# Case Study: An Antibody Fv Against Photosystem Reaction Center Subunit H

The target is photosystem reaction center subunit H from *Sphingomonas oleivorans*, possibly one domain of it.

Target sequence: MPTDAPSAPPPSAPSHATKPTSRLVASDRVEGAAVYARDGHKLGTVRSFIIDRISGQIVFVVMSVGGFLGLGQKYHPLPWDMLAYDEFKDGYVINFDLDMLHGSPSYRPDDAPEFDEAYGQRIATYYMPSRKADY

Starting antibody Fv, VH and VL, each chain numbered sequentially: VH: EVQLVESGGGLVQPGKSLKLSCEASGFSFSLYLMHWVRQAPGRGLESVAYISSKGNETKYADAVKGRFTVSRDNAKNLLFLQMNILKSEDTAMYYCARFFLIDHYWGQGTMVTVSS VL: DIQMTQSPSSLPASLGDRVTINCQASQDIGDDLNWYQQKPGKAPKLLIYYADALQDGVPSRFSGSGSGRDSSFTISSLESEDIGSYYCQQTLEFFVTFGPGTKLEIK

Computed backbone of the complex, before any changes:
Amino acid sequence: MPTDAPSAPPPSAPSHATKPTSRLVASDRVEGAAVYARDGHKLGTVRSFIIDRISGQIVFVVMSVGGFLGLGQKYHPLPWDMLAYDEFKDGYVINFDLDMLHGSPSYRPDDAPEFDEAYGQRIATYYMPSRKADY
Amino acid sequence: EVQLVESGGGLVQPGKSLKLSCEASGFSFSLYLMHWVRQAPGRGLESVAYISSKGNETKYADAVKGRFTVSRDNAKNLLFLQMNILKSEDTAMYYCARFFLIDHYWGQGTMVTVSS
Amino acid sequence: DIQMTQSPSSLPASLGDRVTINCQASQDIGDDLNWYQQKPGKAPKLLIYYADALQDGVPSRFSGSGSGRDSSFTISSLESEDIGSYYCQQTLEFFVTFGPGTKLEIK
């Protein structure tokens, strides 16, 4: 159910079925959102989420990096809790050592792995040192 | 605008030392792993060293291991290459570079000539 | 370290020719392969990243292909401004390495 009612159904004018709040956001507002380094440089965009079907929690976000006419695009699954929303950028900021993106698990869109428990554990383990590091 | 500006090159005799500097601007230097790459006159590109964003991980080309030391001062946005026991084969243009995802930046280079 | 090789080392060609440069890695590097152009006296310029994507502002006559250990770089119709040296680079590891280069000359 939207949190805000639109004033009227269009004549086809697009309206938001829901507006984001400080704690809640519709998934289609997150998909396509920009992802930034802490210095404000855009790294990529949110492609999708990986949701734990049992708990309902978002575990990973898939960031899309690069791409030109369907070429050279890479997907990077990132732990959701390592991204923070920035109201002024209307996007997400990476909260881990950027060096880690260089060697992180990634794949091309046309060569996607099965996102099973083993793959998810590989990603979580990869980022585990960053979770323990003091910032 | 991202800029990398090398300095400290020059003419030195074999066996002497030289310290190169690279001043970074237009990005948060402390967030990025940095590289030194060299090119001898008329020759190809050769990686010399990298240093992690925090400065706690480094690696060197075999030809310079034990003689060169890469370091950084994140508070001053400076990358350094200390070159000891210089040899004639170290004669090259030395570039400071950042190779992060699809964003690659190079300095203009500083020339080091090792000659008796 | 990952060793990179290139062929040919020197490539004389005529304007309008289709030019191909090959690059081989000592191990599988997936798509972490880039192509650089270097003009005399200048720093290298990135043309192609992730094996086949053009960097912003790079003309469409340039292309790349391949993955794993073998990659190639093509200029579909050589122009006079394309004179220079071309290098492949792997970025799979933090310690990046370059091919030895291909010197492209107009006949």
């Amino acid at each position: 159910m939207p949190t805000d009612a639109p004033s009227a159904p269009p004549p086809s004018a697009p309206s938001h079925a829901t507006k984001p709040t400080s704690r809640l956001v519709a998934s289609d507002r997150v998909e396509g959102a920009a992802v930034y380094a802490r210095d404000g440089h855009k790294l990529g965009t949110v492609r999708s989420f990986i949701i734990d079907r049992i708990s309902g929690q978002i575990v990973f976000v898939v960031m899309s990096v690069g791409g030109f006419l369907g070429l050279g695009q890479k997907y990077h699954p990132l732990p959701w809790d390592m991204l923070a929303y920035d109201e002024f950028k209307d996007g997400y900021v990476i909260n881990f050592d950027l060096d880690m993106l260089h060697g992180s698990p990634s794949y091309r869109p046309d060569d996607a792995p099965e996102f099973d428990e083993a793959y998810g554990q590989r990603i979580a383990t990869y980022y585990m040192p960053s979770r323990k590091a003091d910032y | 605008e991202v800029q990398l500006v090398e300095s400290g090159g020059g003419l030195v005799q074999p066996g002497k030392s030289l310290k190169l500097s690279c001043e970074a601007s237009g990005f948060s230097f402390s967030l990025y792993l940095m590289h030194w790459v060299r090119q001898a006159p008329g020759r190809g590109l050769e990686s010399v060293a990298y240093i992690s964003s925090k400065g706690n991980e480094t690696k060197y080309a075999d030809a310079v291991k034990g003689r060169f030391t890469v370091s950084r001062d994140n508070a001053k946005n400076l990358l350094f290459l200390q070159m000891n026991i210089l040899k004639s084969e170290d004669t090259a243009m030395y570039y400071c570079a950042r190779f992060f995802l699809i964003d690659h930046y190079w300095g203009q280079g500083t020339m080091v000539t090792v000659s008796s | 370290d990952i060793q990179m090789t290139q062929s040919p080392s020197s490539l004389p060609a005529s304007l309008g020719d289709r030019v191909t440069i090959n690059c081989q890695a000592s191990q599988d590097i997936g798509d972490d392969l880039n192509w650089y152009q270097q003009k005399p006296g200048k720093a290298p310029k990135l043309l192609i990243y992730y094996a086949d994507a053009l960097q912003d502002g790079v003309p469409s006559r340039f292309s790349g292909s391949g993955s794993g250990r073998d990659s190639s770089f093509t200029i579909s119709s050589l122009e006079s401004e394309d004179i220079g040296s071309y290098y492949c680079q792997q970025t799979l590891e933090f310690f990046v390495t370059f091919g030895p280069g291909t010197k492209l000359e107009i006949k």

Every structure and every change in binding described here was computed, not measured.

## 1. A53V and T91D in VL

Curator note: with A53V and T91D in place together, the binder plausibly binds the target better than the starting design. The pair is carried forward as the current lead.

Position 53 lies in CDR-L2, where the starting alanine rests against Gly72 of the target. Valine makes the same contact with a slightly larger nonpolar side chain. Position 91 lies in CDR-L3, where the backbone hydrogen-bonds to target His102. That bond survives the change from threonine to aspartate, which adds a negative charge. Neither set of contacts explains the gain, and because the swaps arrive together, neither can be given the credit.

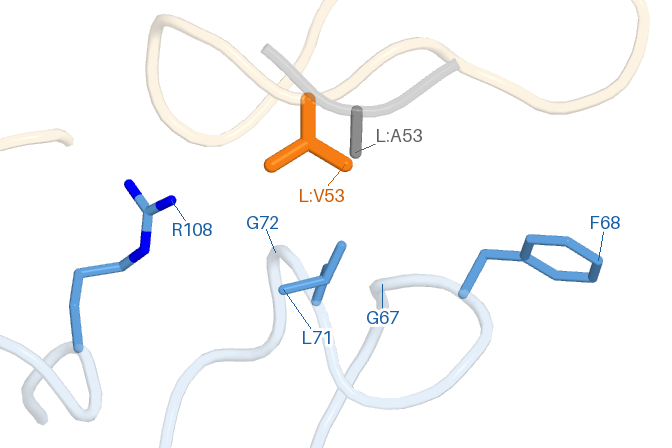
*VL A53V, with the old side chain in gray, the new one in orange, and target residues including Gly67, Leu71, Gly72 and Arg108 in blue. Each close-up shows one of several predicted models, with close polar atoms joined by dashes; the text counts only contacts that most of the models share.*

## 2. F100L in VH

Let's talk about F100L. It is predicted to help binding to the target, and it becomes part of the current lead.

Residue 100 sits in CDR-H3. As phenylalanine, it packs against three target leucines: Leu43, Leu98 and Leu101. As leucine, it keeps Leu101, gives up the other two and gains His102. Elsewhere, VH Ile102 now packs against target Val65, and VH Lys54 forms a salt bridge with target Asp134. Leucine is smaller than phenylalanine and not aromatic, but still nonpolar. One inference is that a more compact side chain here lets the rest of the loop sit better, as the new Ile102 contact hints.

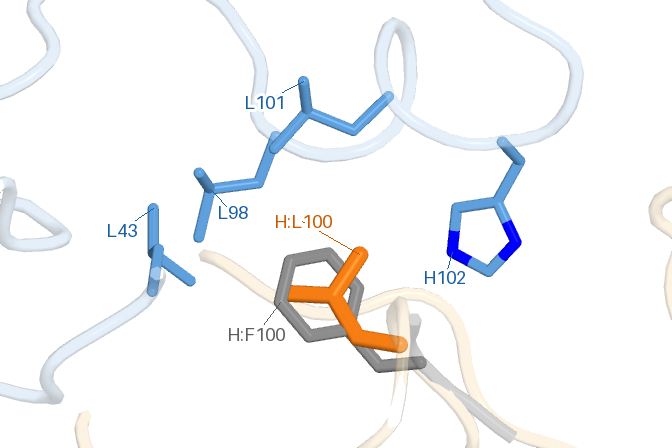
*VH F100L, shown with target residues Leu43, Leu98, Leu101 and His102.*

## 3. Y105F in VH

Engineered into the current lead, Y105F is predicted to preserve binding to the target. With nothing gained, the lead stays as it was.

This position is near the end of CDR-H3, at the margin of the interface. The tyrosine makes only slight contact with target His41, and the phenylalanine has no lasting contact with the target at all. The swap removes a single hydroxyl group and keeps the aromatic ring. Since so little touched the target to begin with, it is reasonable to infer that there was little to lose.

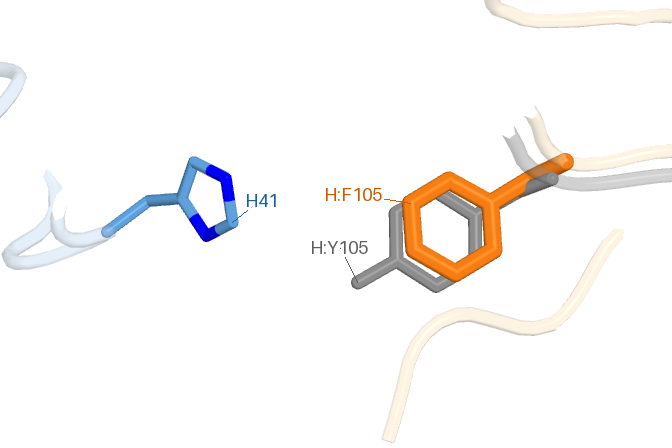
*VH Y105F, shown with target residue His41.*

## 4. L100M in VH

L100M, when placed in the current lead, is predicted to shift binding unfavorably. The lead keeps its leucine.

This is the CDR-H3 position that changed in step 2. Leucine packs against target Leu101 and His102, whereas methionine leaves both and packs against Leu98 instead. The salt bridge between VH Lys54 and target Asp134 also disappears. Methionine is nonpolar too, but its chain is unbranched and more flexible. Taken with step 2, this suggests that being greasy is not enough at position 100, and that leucine's compact, branched shape may suit the site better than either alternative.

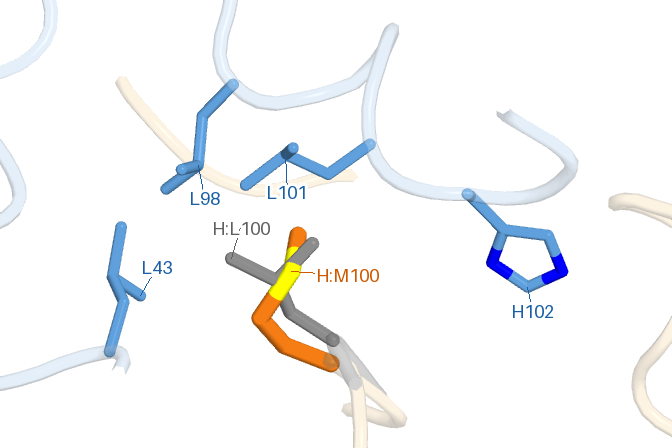
*VH L100M, shown with target residues Leu43, Leu98, Leu101 and His102.*

## 5. D52N in VL

Curator note: with D52N in place, the binder plausibly binds the target about the same. The current lead is unchanged.

Residue 52 belongs to CDR-L2, and its aspartate forms a salt bridge with target Arg108. Asparagine is nearly the same size but carries no charge, and it holds the same arginine through a hydrogen bond. At the other side of the interface, VH Lys54 trades its salt bridge with target Asp134 for one with Asp97. A likely reading is that a polar partner for Arg108 is sufficient at this position, with a full negative charge being optional.

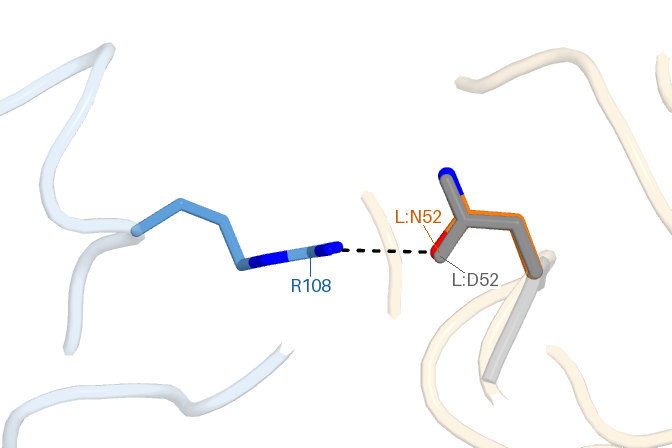
*VL D52N, shown with target residue Arg108.*

## 6. D103L in VH and L92M in VL

Let's talk about D103L and L92M, made together. The pair is predicted to hurt binding to the target badly, and the current lead goes on without it.

VH Asp103, in CDR-H3, lies at the edge of the interface, lightly touching target His41 and Lys42; leucine there keeps no lasting contact. VL residue 92, in CDR-L3, moves from a slight contact with target Gly103 to an equally slight one with His102. The larger change is that the whole antibody settles differently on the target. VH Ser53 loses its hydrogen bond to Asp97, VH Leu101 leaves Leu43, and VH Lys54 exchanges Asp134 for Asp97. New packing of VH Phe99 on His102 and VH Leu100 on Leu98 does not make up for this. Losing an acidic side chain near a basic lysine may contribute, but the two swaps cannot be separated.

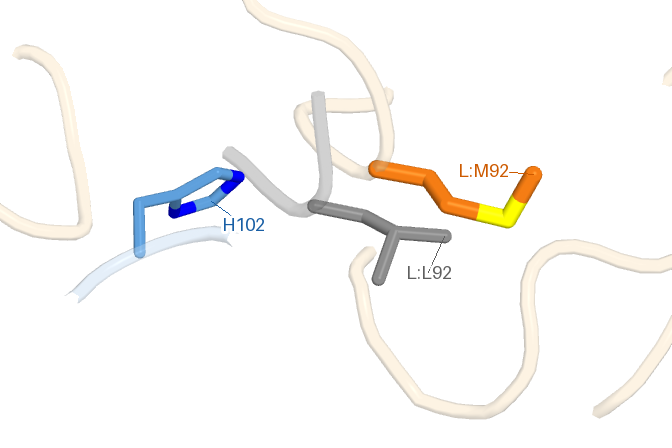
*VL L92M, one of the two swaps in this step, shown with target residue His102.*

## 7. I102N in VH

Engineered into the current lead, I102N is predicted to loosen binding to the target. Isoleucine therefore stays.

Residue 102 is at the tip region of the CDR-H3 contacts, where isoleucine packs against target Val65. Asparagine only grazes that valine. The salt bridge from VH Lys54 to target Asp134 is lost as well. The probable reason is polarity: isoleucine offers a nonpolar surface to a nonpolar partner, while asparagine brings a polar group that finds no hydrogen-bonding partner on the target in the model.

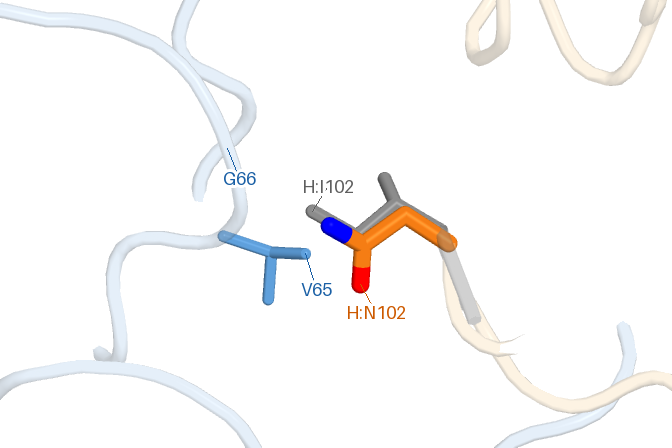
*VH I102N, shown with target residues Val65 and Gly66.*

## 8. F94K in VL

F94K, when placed in the current lead, is predicted to shift binding favorably. The lysine is carried forward in the new current lead.

Position 94 is in CDR-L3, where phenylalanine packs against target His102. Lysine packs against the same histidine, so its direct contact does not explain the improvement. Around it, VH Leu33 now also reaches His102, and VH Ile102 adds Gly66. The salt bridge between VH Lys54 and target Asp134 is lost, yet the predicted outcome is still better, so that bridge does not appear essential. Lysine's positive charge may be welcome near the acidic Asp99 of the target, although no salt bridge between them is predicted.

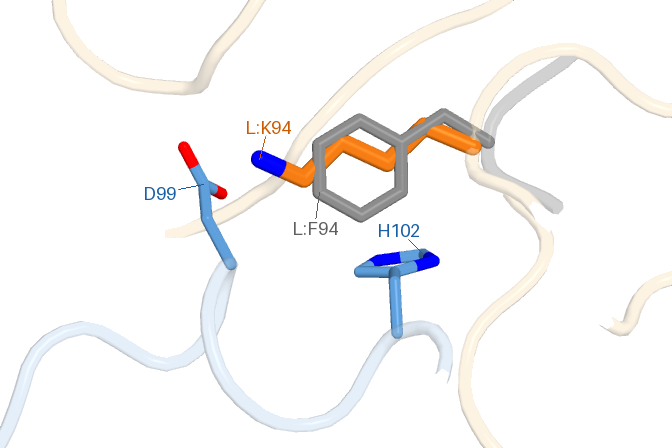
*VL F94K, shown with target residues Asp99 and His102.*

## 9. S28K in VH

Curator note: with S28K in place, the binder plausibly binds the target about the same. Serine remains in the current lead.

Residue 28 lies in CDR-H1, beside target Asp39. Its backbone hydrogen-bonds to that aspartate, and its side chain packs there too. Both contacts persist with lysine. A positive charge next to an acidic residue might be expected to help, but no salt bridge forms in the model. The inference is that the backbone does much of the work here, leaving the side chain fairly free to vary.

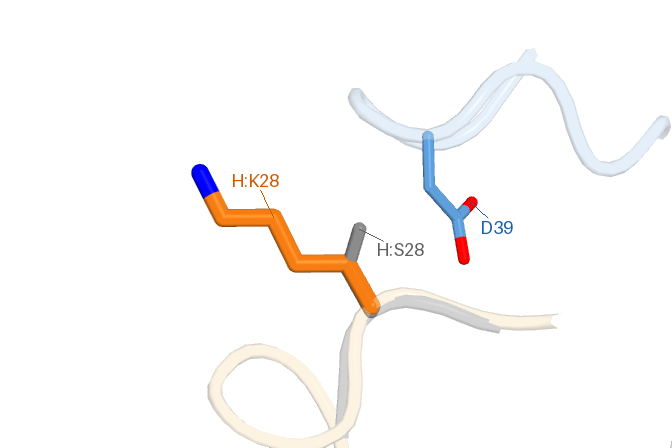
*VH S28K, shown with target residue Asp39.*

## 10. Y50F in VL

Let's talk about Y50F. It isn't predicted to change binding to the target appreciably, and the current lead keeps its tyrosine.

Position 50, in CDR-L2, packs against target Lys74 while its backbone hydrogen-bonds to Arg108. Phenylalanine keeps both contacts and adds packing on Val65. The only group removed is the hydroxyl, which makes no hydrogen bond to the target in the lead. It seems that the aromatic ring and the backbone are what matter at this position, and the extra nonpolar contact brings no visible benefit.

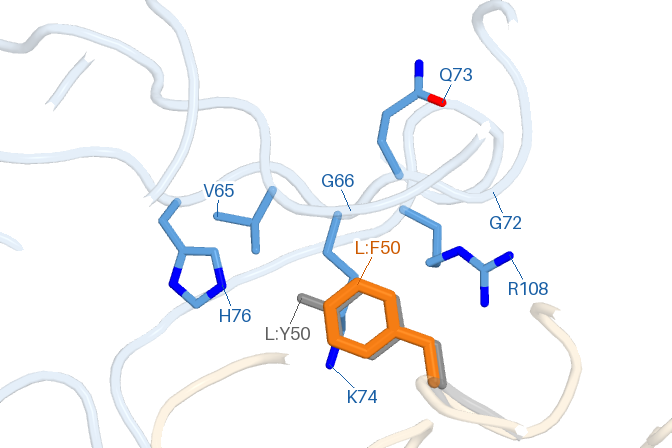
*VL Y50F, shown with target residues including Val65, Lys74 and Arg108.*

## 11. V53A in VL

Engineered into the current lead, V53A is predicted to preserve binding to the target. The lead retains valine.

This swap restores the CDR-L2 residue of the starting design. Alanine packs against target Gly72 just as valine does. Nearby, VL Asp31 gains packing on Lys74 and VL Tyr50 gains Val65. The result also sheds light on step 1: if valine can be removed without a predicted cost, then T91D is the likelier source of that earlier gain. This remains an inference, since the surrounding design has changed since then and T91D was never tried alone.

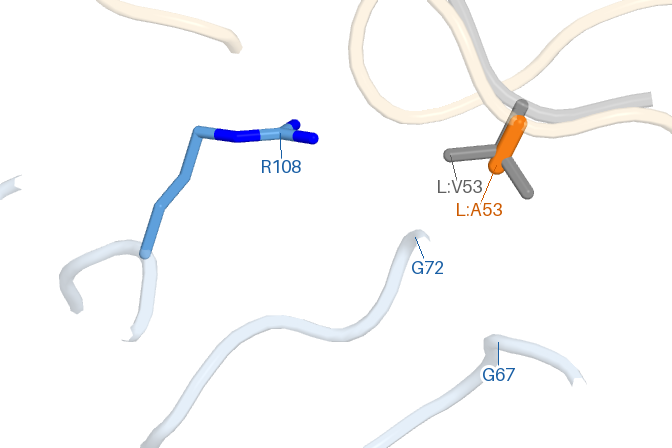
*VL V53A, shown with target residues Gly67, Gly72 and Arg108.*

## 12. R98K in VH and D31E in VL

R98K and D31E, when placed together in the current lead, are predicted to leave binding to the target about where it was. Neither is adopted.

VH Arg98, in CDR-H3, only brushes target His41, and lysine loses even that. VL Asp31, in CDR-L1, both packs against target Arg108 and forms a salt bridge with it. Glutamate, one carbon longer, keeps the packing but not the bridge. VL Tyr50 gains contact with Val65. The missing bridge may matter little because VL Asp52 also pairs with Arg108, though a joint test could hide small opposing effects.

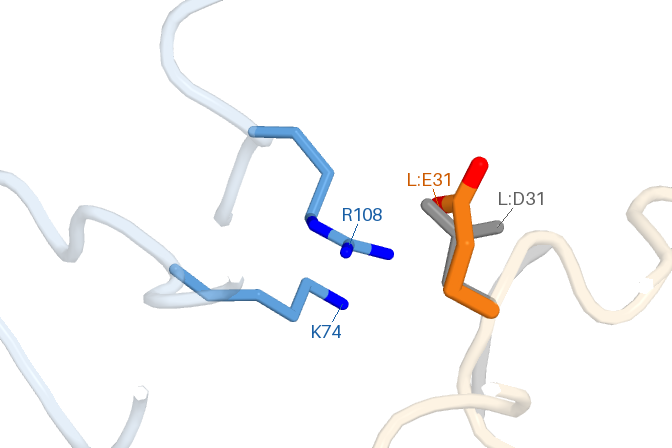
*VL D31E, one of the two swaps in this step, shown with target residues Lys74 and Arg108.*

## 13. Y32S in VH

Curator note: with Y32S in place, the binder plausibly binds the target far worse. Tyrosine stays in the current lead.

Residue 32 is in CDR-H1. Its tyrosine hydrogen-bonds to target Asp39 and packs against both Asp39 and Leu98. Serine loses the bond and the packing, leaving only faint contact with Leu98 and Asp99. A new backbone hydrogen bond from VH Phe99 to His102 does not compensate. Serine still has a hydroxyl but lacks the large aromatic ring, so the likely lesson is that this spot needs size as well as polarity.

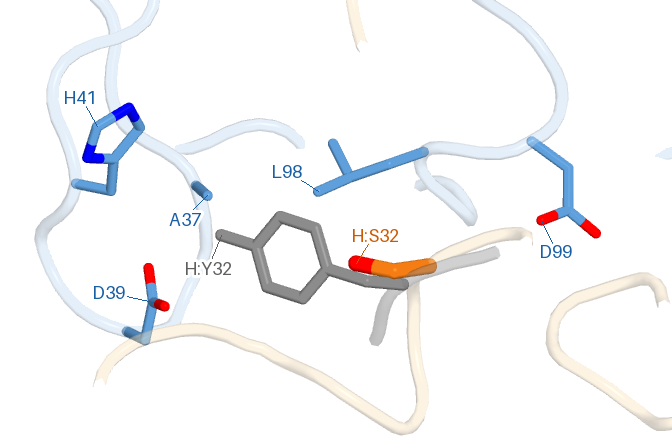
*VH Y32S, shown with target residues including Asp39, Leu98 and Asp99.*

## 14. F27W in VH

Let's talk about F27W. It isn't predicted to change binding to the target noticeably, and the current lead stands.

Position 27 opens CDR-H1 and lies on the outskirts of the interface. Phenylalanine touches target Asp39 and His41 only lightly, and so does tryptophan. One large aromatic side chain replaces another, and the added bulk wins no firmer contact. That fits a position with little direct influence on the target.

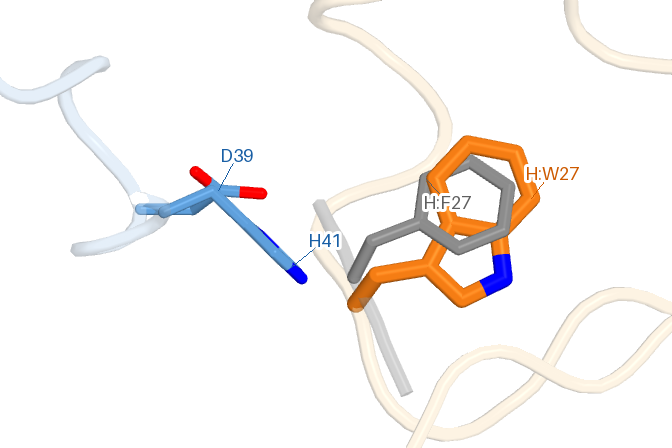
*VH F27W, shown with target residues Asp39 and His41.*

## 15. D32E in VL

Engineered into the current lead, D32E is predicted to preserve binding to the target. Aspartate is kept.

Residue 32 of VL sits in CDR-L1 and forms a salt bridge with target Lys74. Glutamate carries the same charge on a slightly longer side chain and forms the same bridge. VL Asp31 gains packing on Lys74, while VH Ile102 loses its packing on Gly66. The sensible inference is that the negative charge matters more here than the exact length of the side chain.

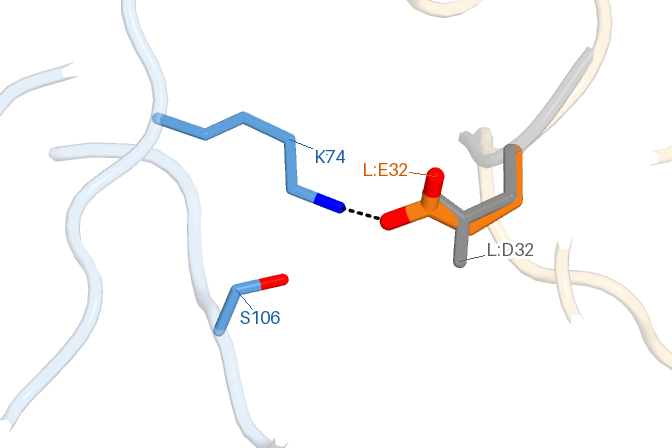
*VL D32E, shown with target residues Lys74 and Ser106.*

## 16. S53P in VH

S53P, when placed in the current lead, is predicted to shift binding unfavorably. Serine is retained.

Residue 53 lies in CDR-H2, facing an acidic part of the target. Serine's side chain hydrogen-bonds to Asp97 and Asp99, and its backbone hydrogen-bonds to Asp99 as well. Proline loses all of these and merely packs against Asp99. VH Leu33 also gives up its backbone bond to Asp99 and its packing on His102, while VH Glu57 ends up near Asp99, like charge facing like. New contacts from VH Leu100 to Leu98 and VL Leu92 to Gly103 do not offset this. Proline's side chain cannot hydrogen-bond, which probably accounts for part of the loss.

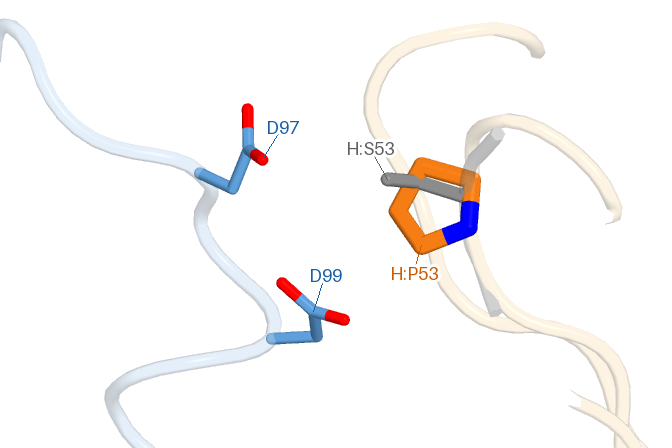
*VH S53P, shown with target residues Asp97 and Asp99.*

## The final design

The best design overall is the lead established in step 8. It carries F100L in VH and A53V, T91D and F94K in VL, and it is predicted to bind far better than the starting antibody.

Final antibody Fv, VH and VL: VH: EVQLVESGGGLVQPGKSLKLSCEASGFSFSLYLMHWVRQAPGRGLESVAYISSKGNETKYADAVKGRFTVSRDNAKNLLFLQMNILKSEDTAMYYCARFLLIDHYWGQGTMVTVSS VL: DIQMTQSPSSLPASLGDRVTINCQASQDIGDDLNWYQQKPGKAPKLLIYYADVLQDGVPSRFSGSGSGRDSSFTISSLESEDIGSYYCQQDLEKFVTFGPGTKLEIK

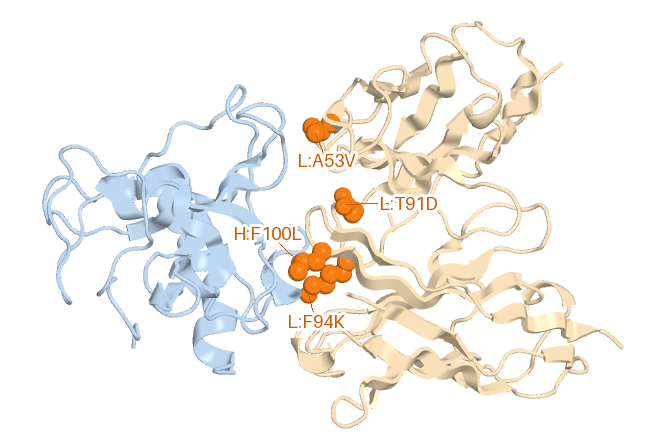
*The whole final complex, with the target in pale blue, the binder in pale orange, and the side chains that differ from the start as orange spheres.*

## What this target wants from a binder

The predictions favor a VH that meets the target's acidic residues with hydrogen bonds. Tyr32 should stay large, aromatic and polar to engage Asp39 and Leu98, and Ser53 should keep its hydrogen bonds to Asp97 and Asp99; proline is best avoided there. In CDR-H3, position 100 favors leucine over phenylalanine or methionine, and position 102 favors a nonpolar side chain against Val65 over asparagine.

VL faces the basic residues Lys74 and Arg108. An acid at position 32 suits Lys74, and aspartate and glutamate appear equivalent. Arg108 is met by residues 31 and 52, where modest changes seem tolerated. At position 94, lysine is favored over phenylalanine, though the contacts only partly suggest why. Aspartate at position 91 is probably helpful, but it was tested only alongside A53V.

Positions at the margin, such as VH 27 and 105, offer little to gain from the swaps seen here. Replacing VH Asp103 with leucine alongside VL L92M is a combination to avoid, with the blame undivided.